# Substitutions in a minibinder against a DUF6438 protein

How can a binder cover exposed hydrophobic groups when charged side chains and bare backbone lie right beside them? Shielding the former from water is favorable, but burying the latter without partners is costly. This site, on a DUF6438 domain-containing protein from a Flavobacteriales bacterium, poses that problem to a 75-residue helical minibinder.

Target: MRTIVSLTTAALLLIGAGCGNTAKSTAGPGDEDASMYGGPNPTDSLFFSIERTPCFGKCPAYRIKVYRSGYATYEGISNVERLGQNRAWVGKDTLALLLKEAEAIGYFDLQDSYDRQVTDIPSTRLRMVSGARDKSILARAGVPPELKAFALRADELLLPMAWKRAPELGQ

Starting binder: NPEIDRTIRQLETLARRVRAGEPFSREELEKALSRAKSRIRYFQRRYGPNDEEVVRAAEAYVIAKQAVEKYLAAQ

This is the structural model for those sequences.
């Protein structure tokens, strides 16, 4: 007569499906805070950037960089809702959309510069990197309508994101 | 370029002093911004409007202008 009570091996790991998103790729040991506020992961590379330079009027001025991981930085300079250094994550669908829309206008075949000798107007500076294609464009004057529309589309996709204020890193 | 650097530092100092609530008259602030704007227009003609230091000076100007506008609106 010996009763053997079984082990309660109710190791029940429910896959918490339908929880919030953002579980996160938080780091392994030893990365984290600098990465979140200090800049991109060292193995990351630029995918897209847009800069709008100031004018002497009320032109929005800012810089956005989007890295291949989806890590993104925003610096608001003037005449924008959000000032200073900010960080966000751009979803893969948004990166794919930026590339698709750039390709649709022939972005990589455009001129490097659309400029004239004028003062007091802003420039838009664009860069996109896709594989061996690395194209920067200065757009100031005589800008093709499709390039202007693409830059506005990038604003529509990127400016409404959940930008989070970050500390400045020197200048 | 030391001329451009000096203009940037002057604008950054102005913005800092204005945000700190140091006393200024409207006339003092408007003159300081007008002189800086004229220097930046000169830099744009001489070095080009897309020169990186010239762009940084234009940025310093609009930042200082915004601080001054906030200060004057609070008067």
């Amino acid at each position: 007569m010996r009763t053997i009570v079984s082990l309660t091996t109710a190791a029940l790991l429910l896959i918490g499906a339908g929880c919030g998103n953002t579980a996160k790729s938080t780091a392994g040991p030893g990365d984290e805070d600098a990465s979140m506020y200090g800049g991109p992961n060292p193995t990351d590379s630029l995918f897209f950037s847009i800069e709008r330079t100031p004018c002497f009027g009320k032109c929005p001025a800012y810089r956005i960089k989007v890295y291949r991981s989806g890590y993104a930085t925003y610096e608001g300079i003037s005449n924008v809702e959000r000032l200073g250094q900010n960080r966000a994550w751009v979803g893969k669908d948004t990166l794919a959309l930026l590339l698709k829309e750039a390709e649709a206008i022939g972005y990589f075949d455009l001129q490097d510069s659309y400029d004239r000798q004028v003062t007091d107007i802003p420039s838009t500076r664009l860069r996109m990197v896709s594989g061996a294609r690395d194209k920067s464009i200065l757009a100031r004057a005589g800008v093709p309508p499709e390039l202007k529309a693409f830059a506005l589309r990038a604003d529509e996709l990127l400016l409404p994101m959940a930008w989070k204020r970050a500390p400045e890193l020197g200048q | 370029n030391p001329e451009i650097d000096r203009t940037i530092r002057q604008l950054e100092t102005l913005a800092r002093r204005v945000r700190a609530g140091e006393p200024f008259s409207r006339e003092e602030l408007e003159k300081a911004l007008s002189r800086a704007k004229s220097r930046i227009r000169y830099f744009q003609r001489r070095y080009g409007p897309n020169d990186e230091e010239v762009v940084r000076a234009a940025e310093a100007y609009v930042i200082a202008k915004q601080a001054v506008e906030k200060y004057l609106a609070a008067q």

All structures and effects on binding here are computed, resting on a structure predictor's assessment of the interface rather than on measurement. Each mutant is made from, and compared with, the best design so far, called the incumbent. Residues belong to the binder unless marked as the target's.

## V55Q + A58L

Problem: In helix 3, Val55 rests on target Thr53 and Ala58 on target Pro54. What do glutamine and leucine do here?

Solution: Computed binding goes up, and this mutant becomes the incumbent. Leu58 spans target Pro54, Cys55 and Phe56, while Gln55 still meets target Thr53. Gln66 gains a hydrogen bond to the backbone of target Asn79, and Glu52 loses its salt bridge to target Arg125. Greater hydrophobic burial may explain the gain, though neither substitution is isolated.

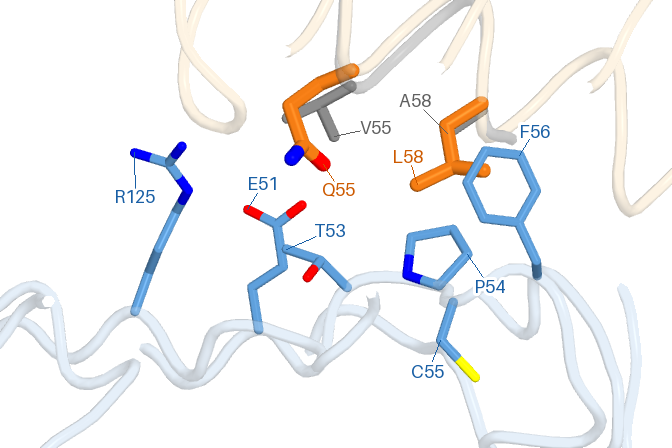
V55Q + A58L, with old side chains gray and new ones orange, beside target Thr53, Pro54, Cys55 and Phe56 in blue. Here and below, any dashes link polar atoms that lie close in one sampled model; a bond that most other predictions lack is treated as absent in the text.

## R41N + Q66S + E69F

Problem: Arg41 in helix 2 lies against target Phe56. In helix 3, Gln66 bonds to target Asn79 and Glu69 pairs with target Lys58. What follows from replacing all three?

Solution: The mutant is a far poorer predicted binder. Asn41 still touches target Phe56, but Ser66 and Phe69 find no lasting partner. The lost polar links probably contribute.

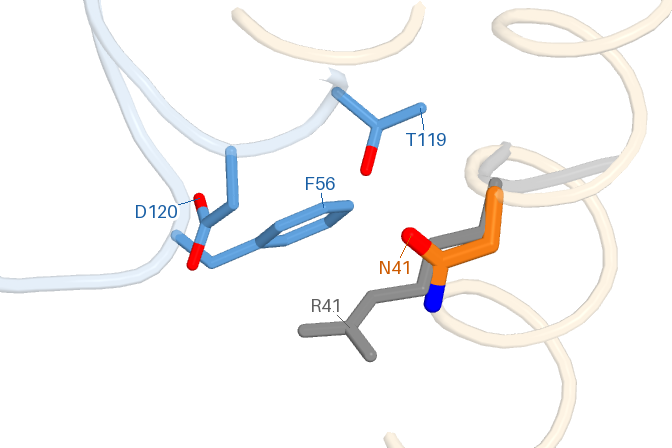
R41N near target Phe56, Thr119 and Asp120.

## K65R

Problem: Lys65 in helix 3 hydrogen-bonds to the backbone of target Phe56. Does arginine, with the same charge, behave differently?

Solution: The substitution is expected to enhance affinity and is kept. Arg65 bonds to the backbone of both target Phe56 and Gly57, despite the nearby positive charge of target Lys58. Its broad guanidinium group likely bridges neighboring carbonyls better than lysine's amine does.

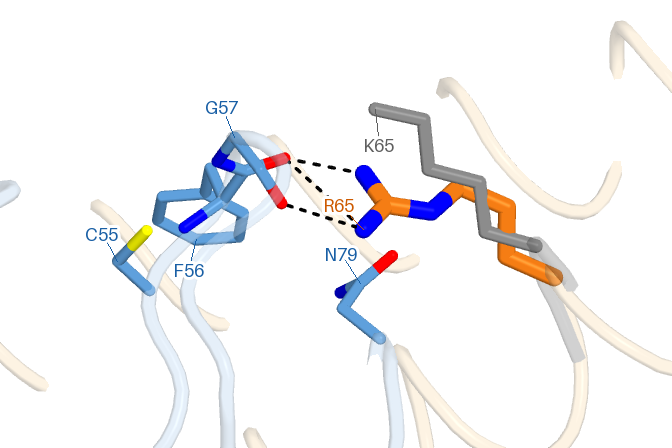
K65R beside target Phe56 and Gly57.

## V62T

Problem: Val62 in helix 3 contacts target Pro54 and Ser78. What happens when threonine exchanges one methyl for a hydroxyl?

Solution: Computed binding goes down. Thr62 keeps the contact with target Pro54 and hydrogen-bonds to target Ser78, but that bond may not repay the cost of taking a hydroxyl out of water.

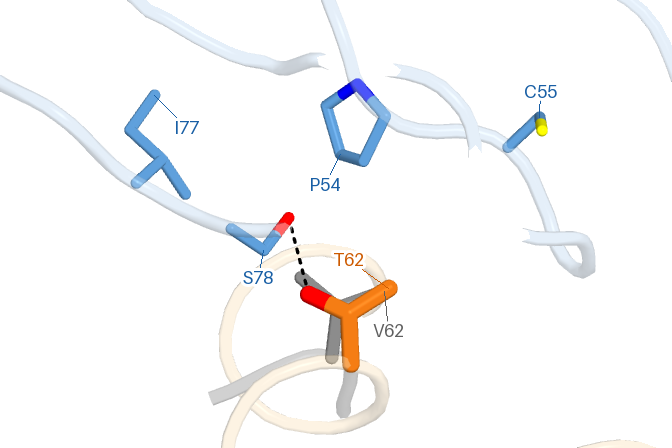
V62T beside target Pro54 and Ser78.

## N50V + D51E + L58F

Problem: Loop residue Asn50 hydrogen-bonds to target Asp115 and Ser123, touches target Leu138 and bonds through its backbone to target Arg125. Asp51 has no steady partner, and Leu58 covers target Pro54 to Phe56. How do valine, glutamate and phenylalanine compare?

Solution: The combination is predicted to be neutral, so the incumbent stays. Val50 loses the side-chain bonds but keeps the backbone one, Glu51 stays free, and Phe58 covers the same patch. New hydrogen bonds from Gln55 to target Glu51 and Arg125 may offset the losses.

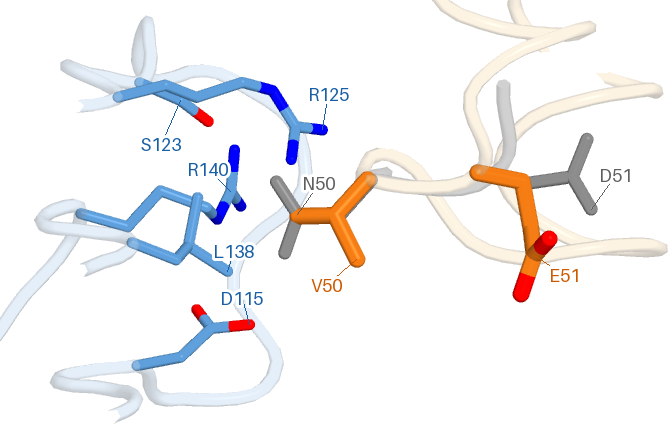
N50V + D51E near target Asp115, Ser123 and Arg125.

## L58K + E59D + R65E

Problem: Leu58 and Arg65 hold the loop around target Phe56, while Glu59 pairs with target Arg63 and touches target Ile77. What if the first gains a charge, the second reverses its own and the third is shortened?

Solution: Computed binding falls steeply, and the binder cannot be placed reliably. A buried lysine, a shorter reach or lost hydrogen-bond donors could each be responsible.

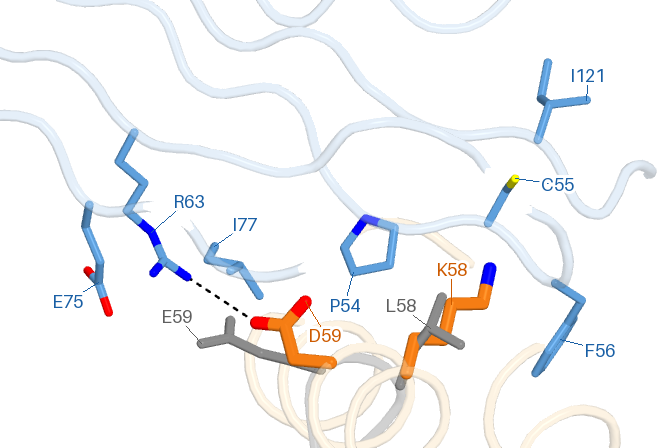
L58K + E59D near target Pro54, Phe56 and Arg63.

## K37G + P49L + R65Y

Problem: Lys37 in helix 2 leans on target Phe56, loop residue Pro49 meets target Arg140, and Arg65 bonds to target backbone. How do glycine, leucine and tyrosine fare?

Solution: Together they are predicted to be strongly deleterious. No dependable binding geometry emerges, so contacts cannot assign blame. Glycine may loosen its helix, and tyrosine may miss arginine's bonds.

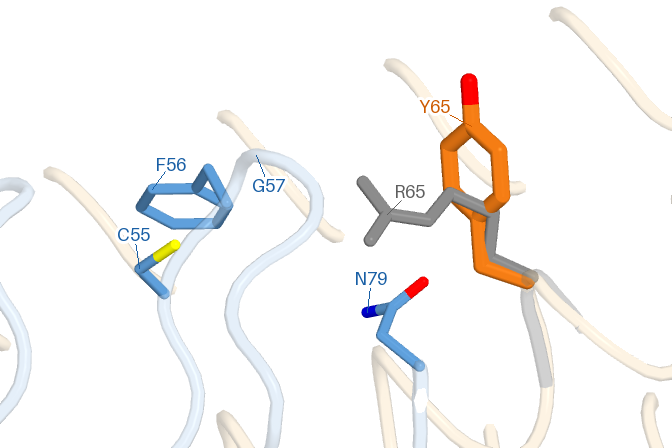
R65Y, laid onto the earlier design's pose, near target Phe56 and Gly57.

## N50T + R56K + Q66H

Problem: Asn50 bonds to target Asp115, Ser123 and Arg125. Arg56 in helix 3 has no steady contact, and Gln66 now only grazes target Ser78, Asn79 and Leu83. What do threonine, lysine and histidine bring?

Solution: This is a better predicted binder, and all three substitutions carry forward. Thr50 retains only the backbone bond to target Arg125 and contact with target Leu138. Lys56 approaches the like-charged target Arg63, and His66 brushes target Leu83. These contacts do not explain the gain.

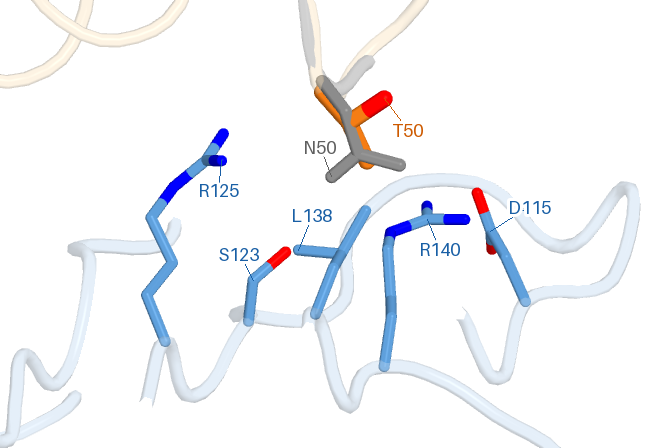
N50T near target Ser123, Arg125 and Leu138.

## T50V + Q55K

Problem: Thr50 contacts target Arg125 and Leu138. Gln55 sits on target Thr53 and now hydrogen-bonds to target Glu51 and Arg125. How do valine and lysine compare?

Solution: Computed binding hardly moves, and the incumbent stays. Val50 preserves threonine's contacts. Lys55 forms a salt bridge with target Glu51 but lies near target Arg63 and Arg125, so attraction and repulsion may cancel.

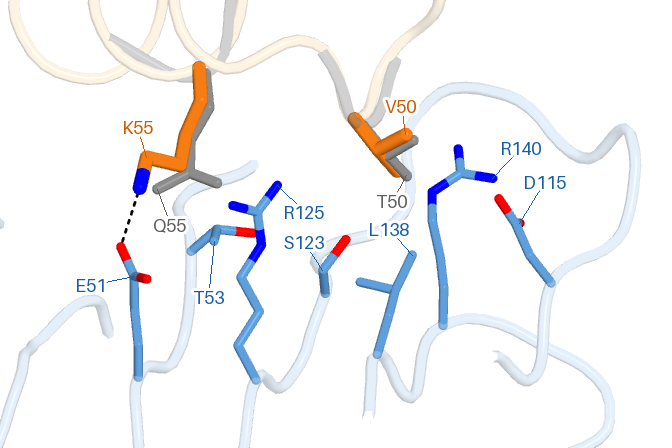
T50V + Q55K near target Glu51, Arg125 and Leu138.

## Q55F

Problem: Gln55 links the oppositely charged target Glu51 and Arg125. What does an aromatic ring do in its place?

Solution: It is expected to reduce affinity greatly. Phe55 lies against target Thr53, Ser123 and Arg125, but glutamine's hydrogen bonds vanish, as does the backbone bond from Thr50. The ring probably covers polar groups without satisfying them.

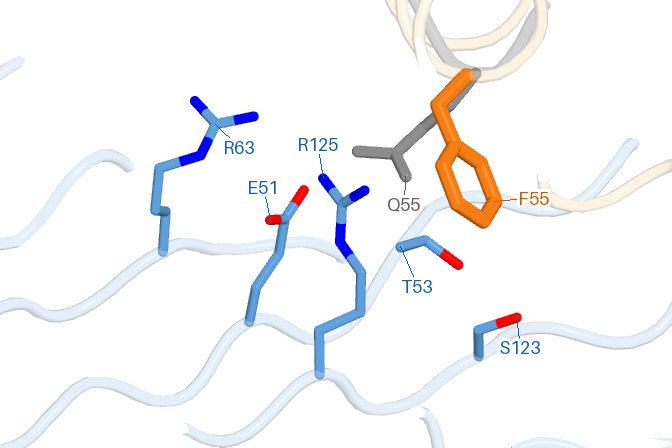
Q55F among target Glu51, Thr53, Ser123 and Arg125.

## K37M + Q44M + E59W

Problem: Lys37 contacts target Phe56, Gln44 skims that ring, and Glu59 pairs with target Arg63. What if all three become hydrophobic?

Solution: The result is a much poorer predicted binder, with no trustworthy placement on the target. Losing the salt bridge is one plausible cause, but this mutant cannot separate the substitutions.

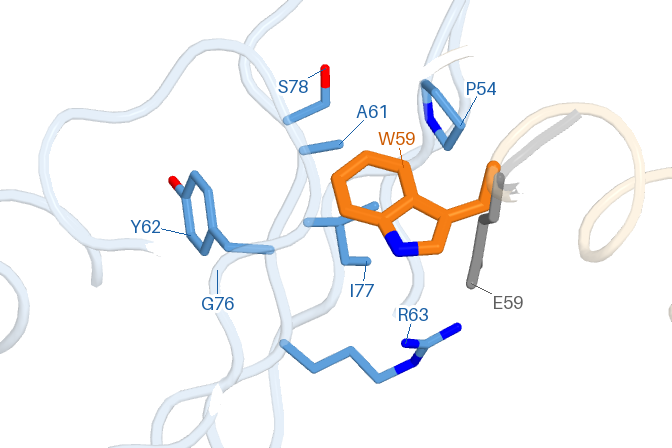
E59W, laid onto the earlier design's pose, near target Pro54, Arg63 and Ile77.

## R65Y

Problem: Arg65 bonds to the backbone of target Phe56 and Gly57. What does tyrosine do as the only change?

Solution: It is predicted to be deleterious. Tyr65 makes no lasting contact, and Glu69 loses its salt bridge to target Lys58. Arginine's flexible reach and multiple donors seem better suited to this loop.

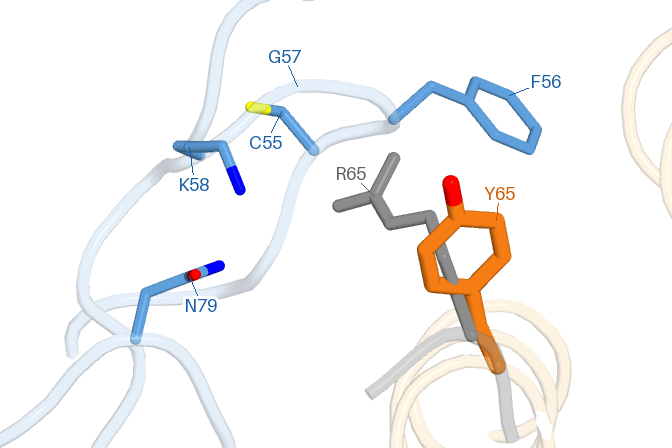
R65Y near target Phe56, Gly57 and Lys58.

## Q55E + K56R

Problem: Gln55 bonds to target Glu51 and Arg125, and Lys56 lies near target Arg63. What comes of glutamate and arginine here?

Solution: Computed binding drops sharply, leaving the bound arrangement uncertain. Glutamate lacks glutamine's hydrogen-bond donor and might repel target Glu51, although the accompanying arginine complicates that reading.

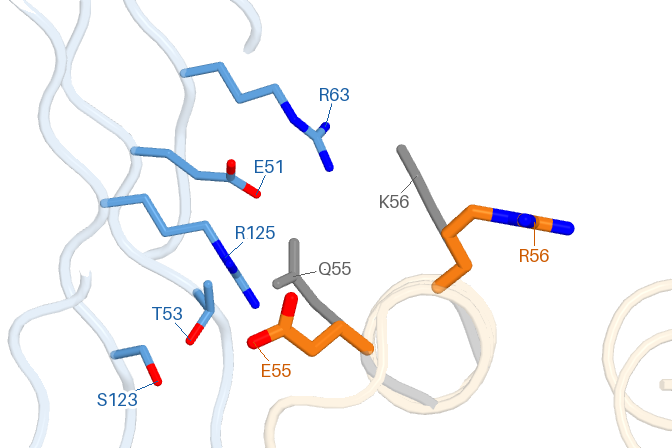
Q55E + K56R, laid onto the earlier design's pose, near target Glu51, Arg63 and Arg125.

## R45Y + K56R + R65K

Problem: Arg45 in helix 2 has no steady partner, Lys56 neighbors target Arg63, and Arg65 holds target backbone. What if the first becomes tyrosine and the others trade identities?

Solution: Affinity is expected to fall. Arg56 gains a salt bridge to target Glu51, but neither Tyr45 nor Lys65 engages the target, and Glu69 parts from target Lys58. Losing arginine's backbone bonds is a likely contributor.

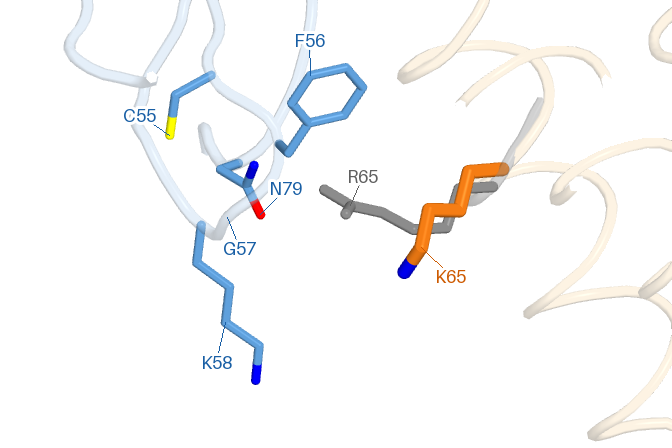
R65K near target Phe56, Gly57 and Lys58.

## L58K + R65K

Problem: Leu58 covers target Pro54, Cys55 and Phe56, and Arg65 bonds to the same loop. How does lysine serve at both positions?

Solution: The pair is predicted to be highly deleterious. The binder's Lys58 keeps leucine's contacts and adds a salt bridge to target Asp120, while Lys65 scarcely reaches target Phe56. A charge on this hydrophobic patch probably compounds the loss of backbone bonds.

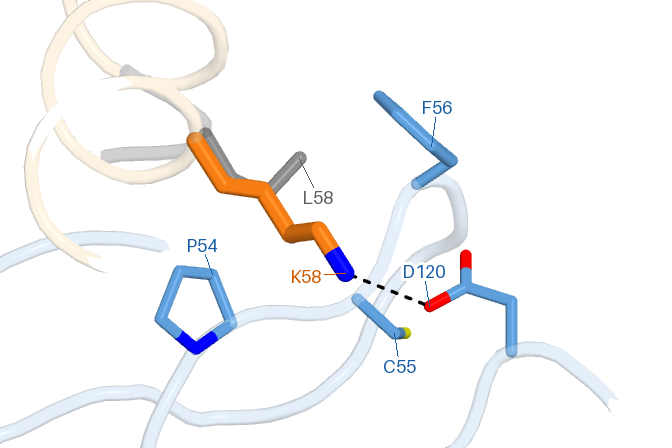
L58K beside target Pro54, Cys55, Phe56 and Asp120.

## R6M + R41L + K56R

Problem: Arg6 in helix 1 makes no steady contact, Arg41 flanks target Phe56, and Lys56 is near target Arg63. What do methionine, leucine and arginine change?

Solution: They give a poorer predicted binder. Leu41 still meets target Phe56, while Met6 and Arg56 have no stable partners. The contacts offer no clear reason for the decline.

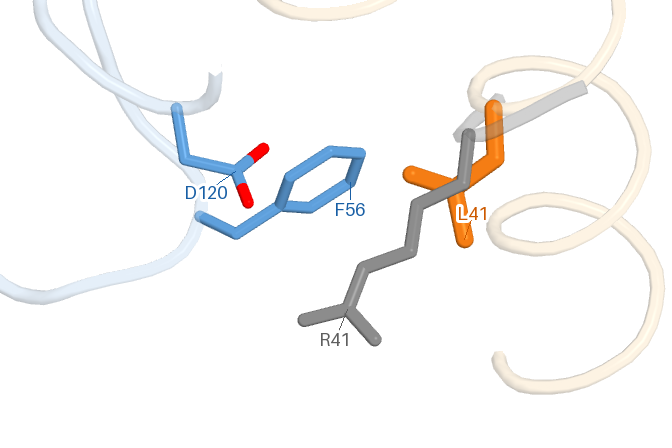
R41L near target Phe56 and Asp120.

## K56R

Problem: Lys56 sits close to target Arg63. What does arginine do by itself?

Solution: The substitution is predicted to be neutral and is not kept. Arg56 pairs with target Glu51 but remains near target Arg63, perhaps a balanced trade. This suggests that earlier losses involving K56R stem from its companions, notably Q55E.

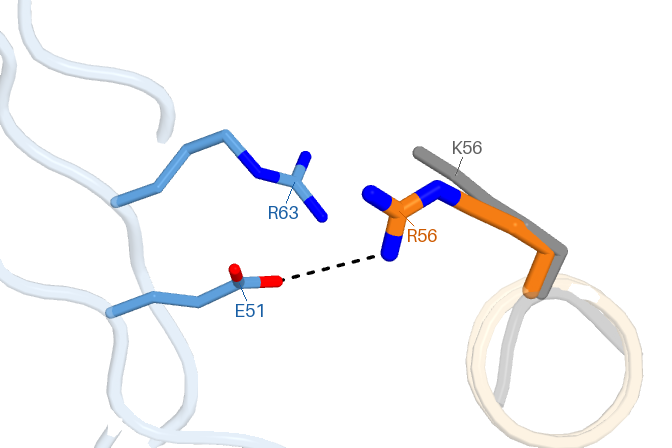
K56R near target Glu51 and Arg63.

## E59W

Problem: Glu59 touches target Pro54 and Ile77 and pairs with target Arg63, but lies near the like-charged target Glu51. How does tryptophan alone compare?

Solution: Computed binding goes far down. Trp59 contacts all those residues, yet the salt bridge is gone and Gln55 leaves target Thr53. Lost charge pairing and added bulk may both matter.

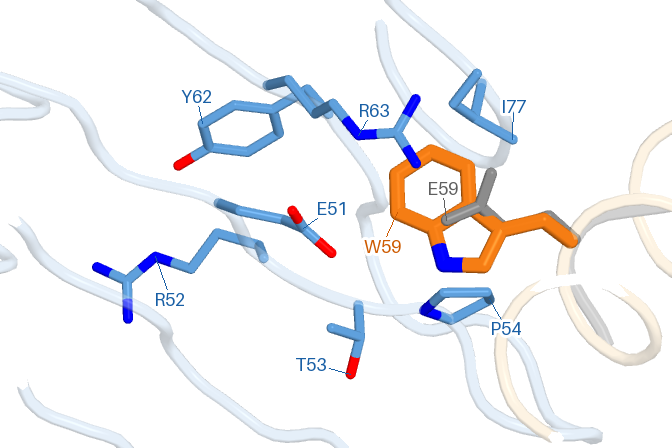
E59W among target Glu51, Pro54, Arg63 and Ile77.

## What this target wants from a binder

The best design carries N50T + V55Q + R56K + A58L + K65R + Q66H and is a far better predicted binder than the start, with a confidently modelled interface.

Final binder: NPEIDRTIRQLETLARRVRAGEPFSREELEKALSRAKSRIRYFQRRYGPTDEEVQKALEAYVIARHAVEKYLAAQ

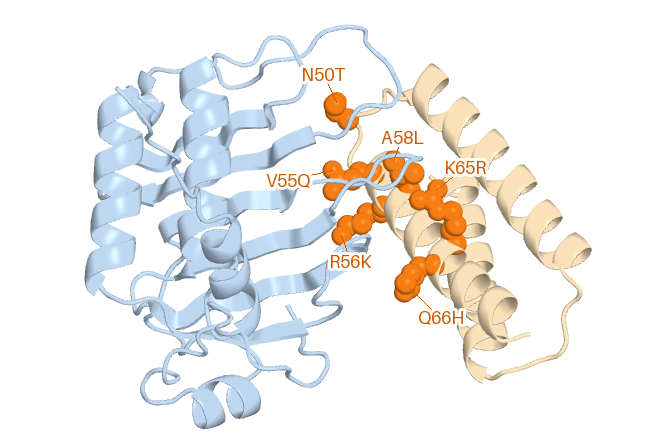
The whole final complex, with the target pale blue, the binder pale orange and side chains that differ from the start as orange spheres.

The predictions favor hydrophobic cover for the target loop from Pro54 to Phe56. Leu58 and Val62 supply it, while Lys37, Ile40, Arg41 and Tyr61 surround the target's phenylalanine ring. Phenylalanine at position 58 appears tolerated, though it is seen only in combination.

Around that patch, they favor specific polar partners: arginine at 65 for the target's loop backbone, glutamate at 59 for target Arg63, glutamine at 55 between target Glu51 and Arg125, and probably glutamate at 69 for target Lys58. Position 50 bonds through its backbone and appears to accept asparagine, threonine or valine, while position 56 takes lysine or arginine.

The predictions disfavor phenylalanine at 55, tryptophan at 59, threonine at 62 and tyrosine at 65. Combined substitutions also argue, less directly, against glutamate at 55, lysine at 58 and replacing Arg41. An added hydrogen bond or salt bridge does not by itself ensure better computed binding, so weigh each against what the old side chain provides.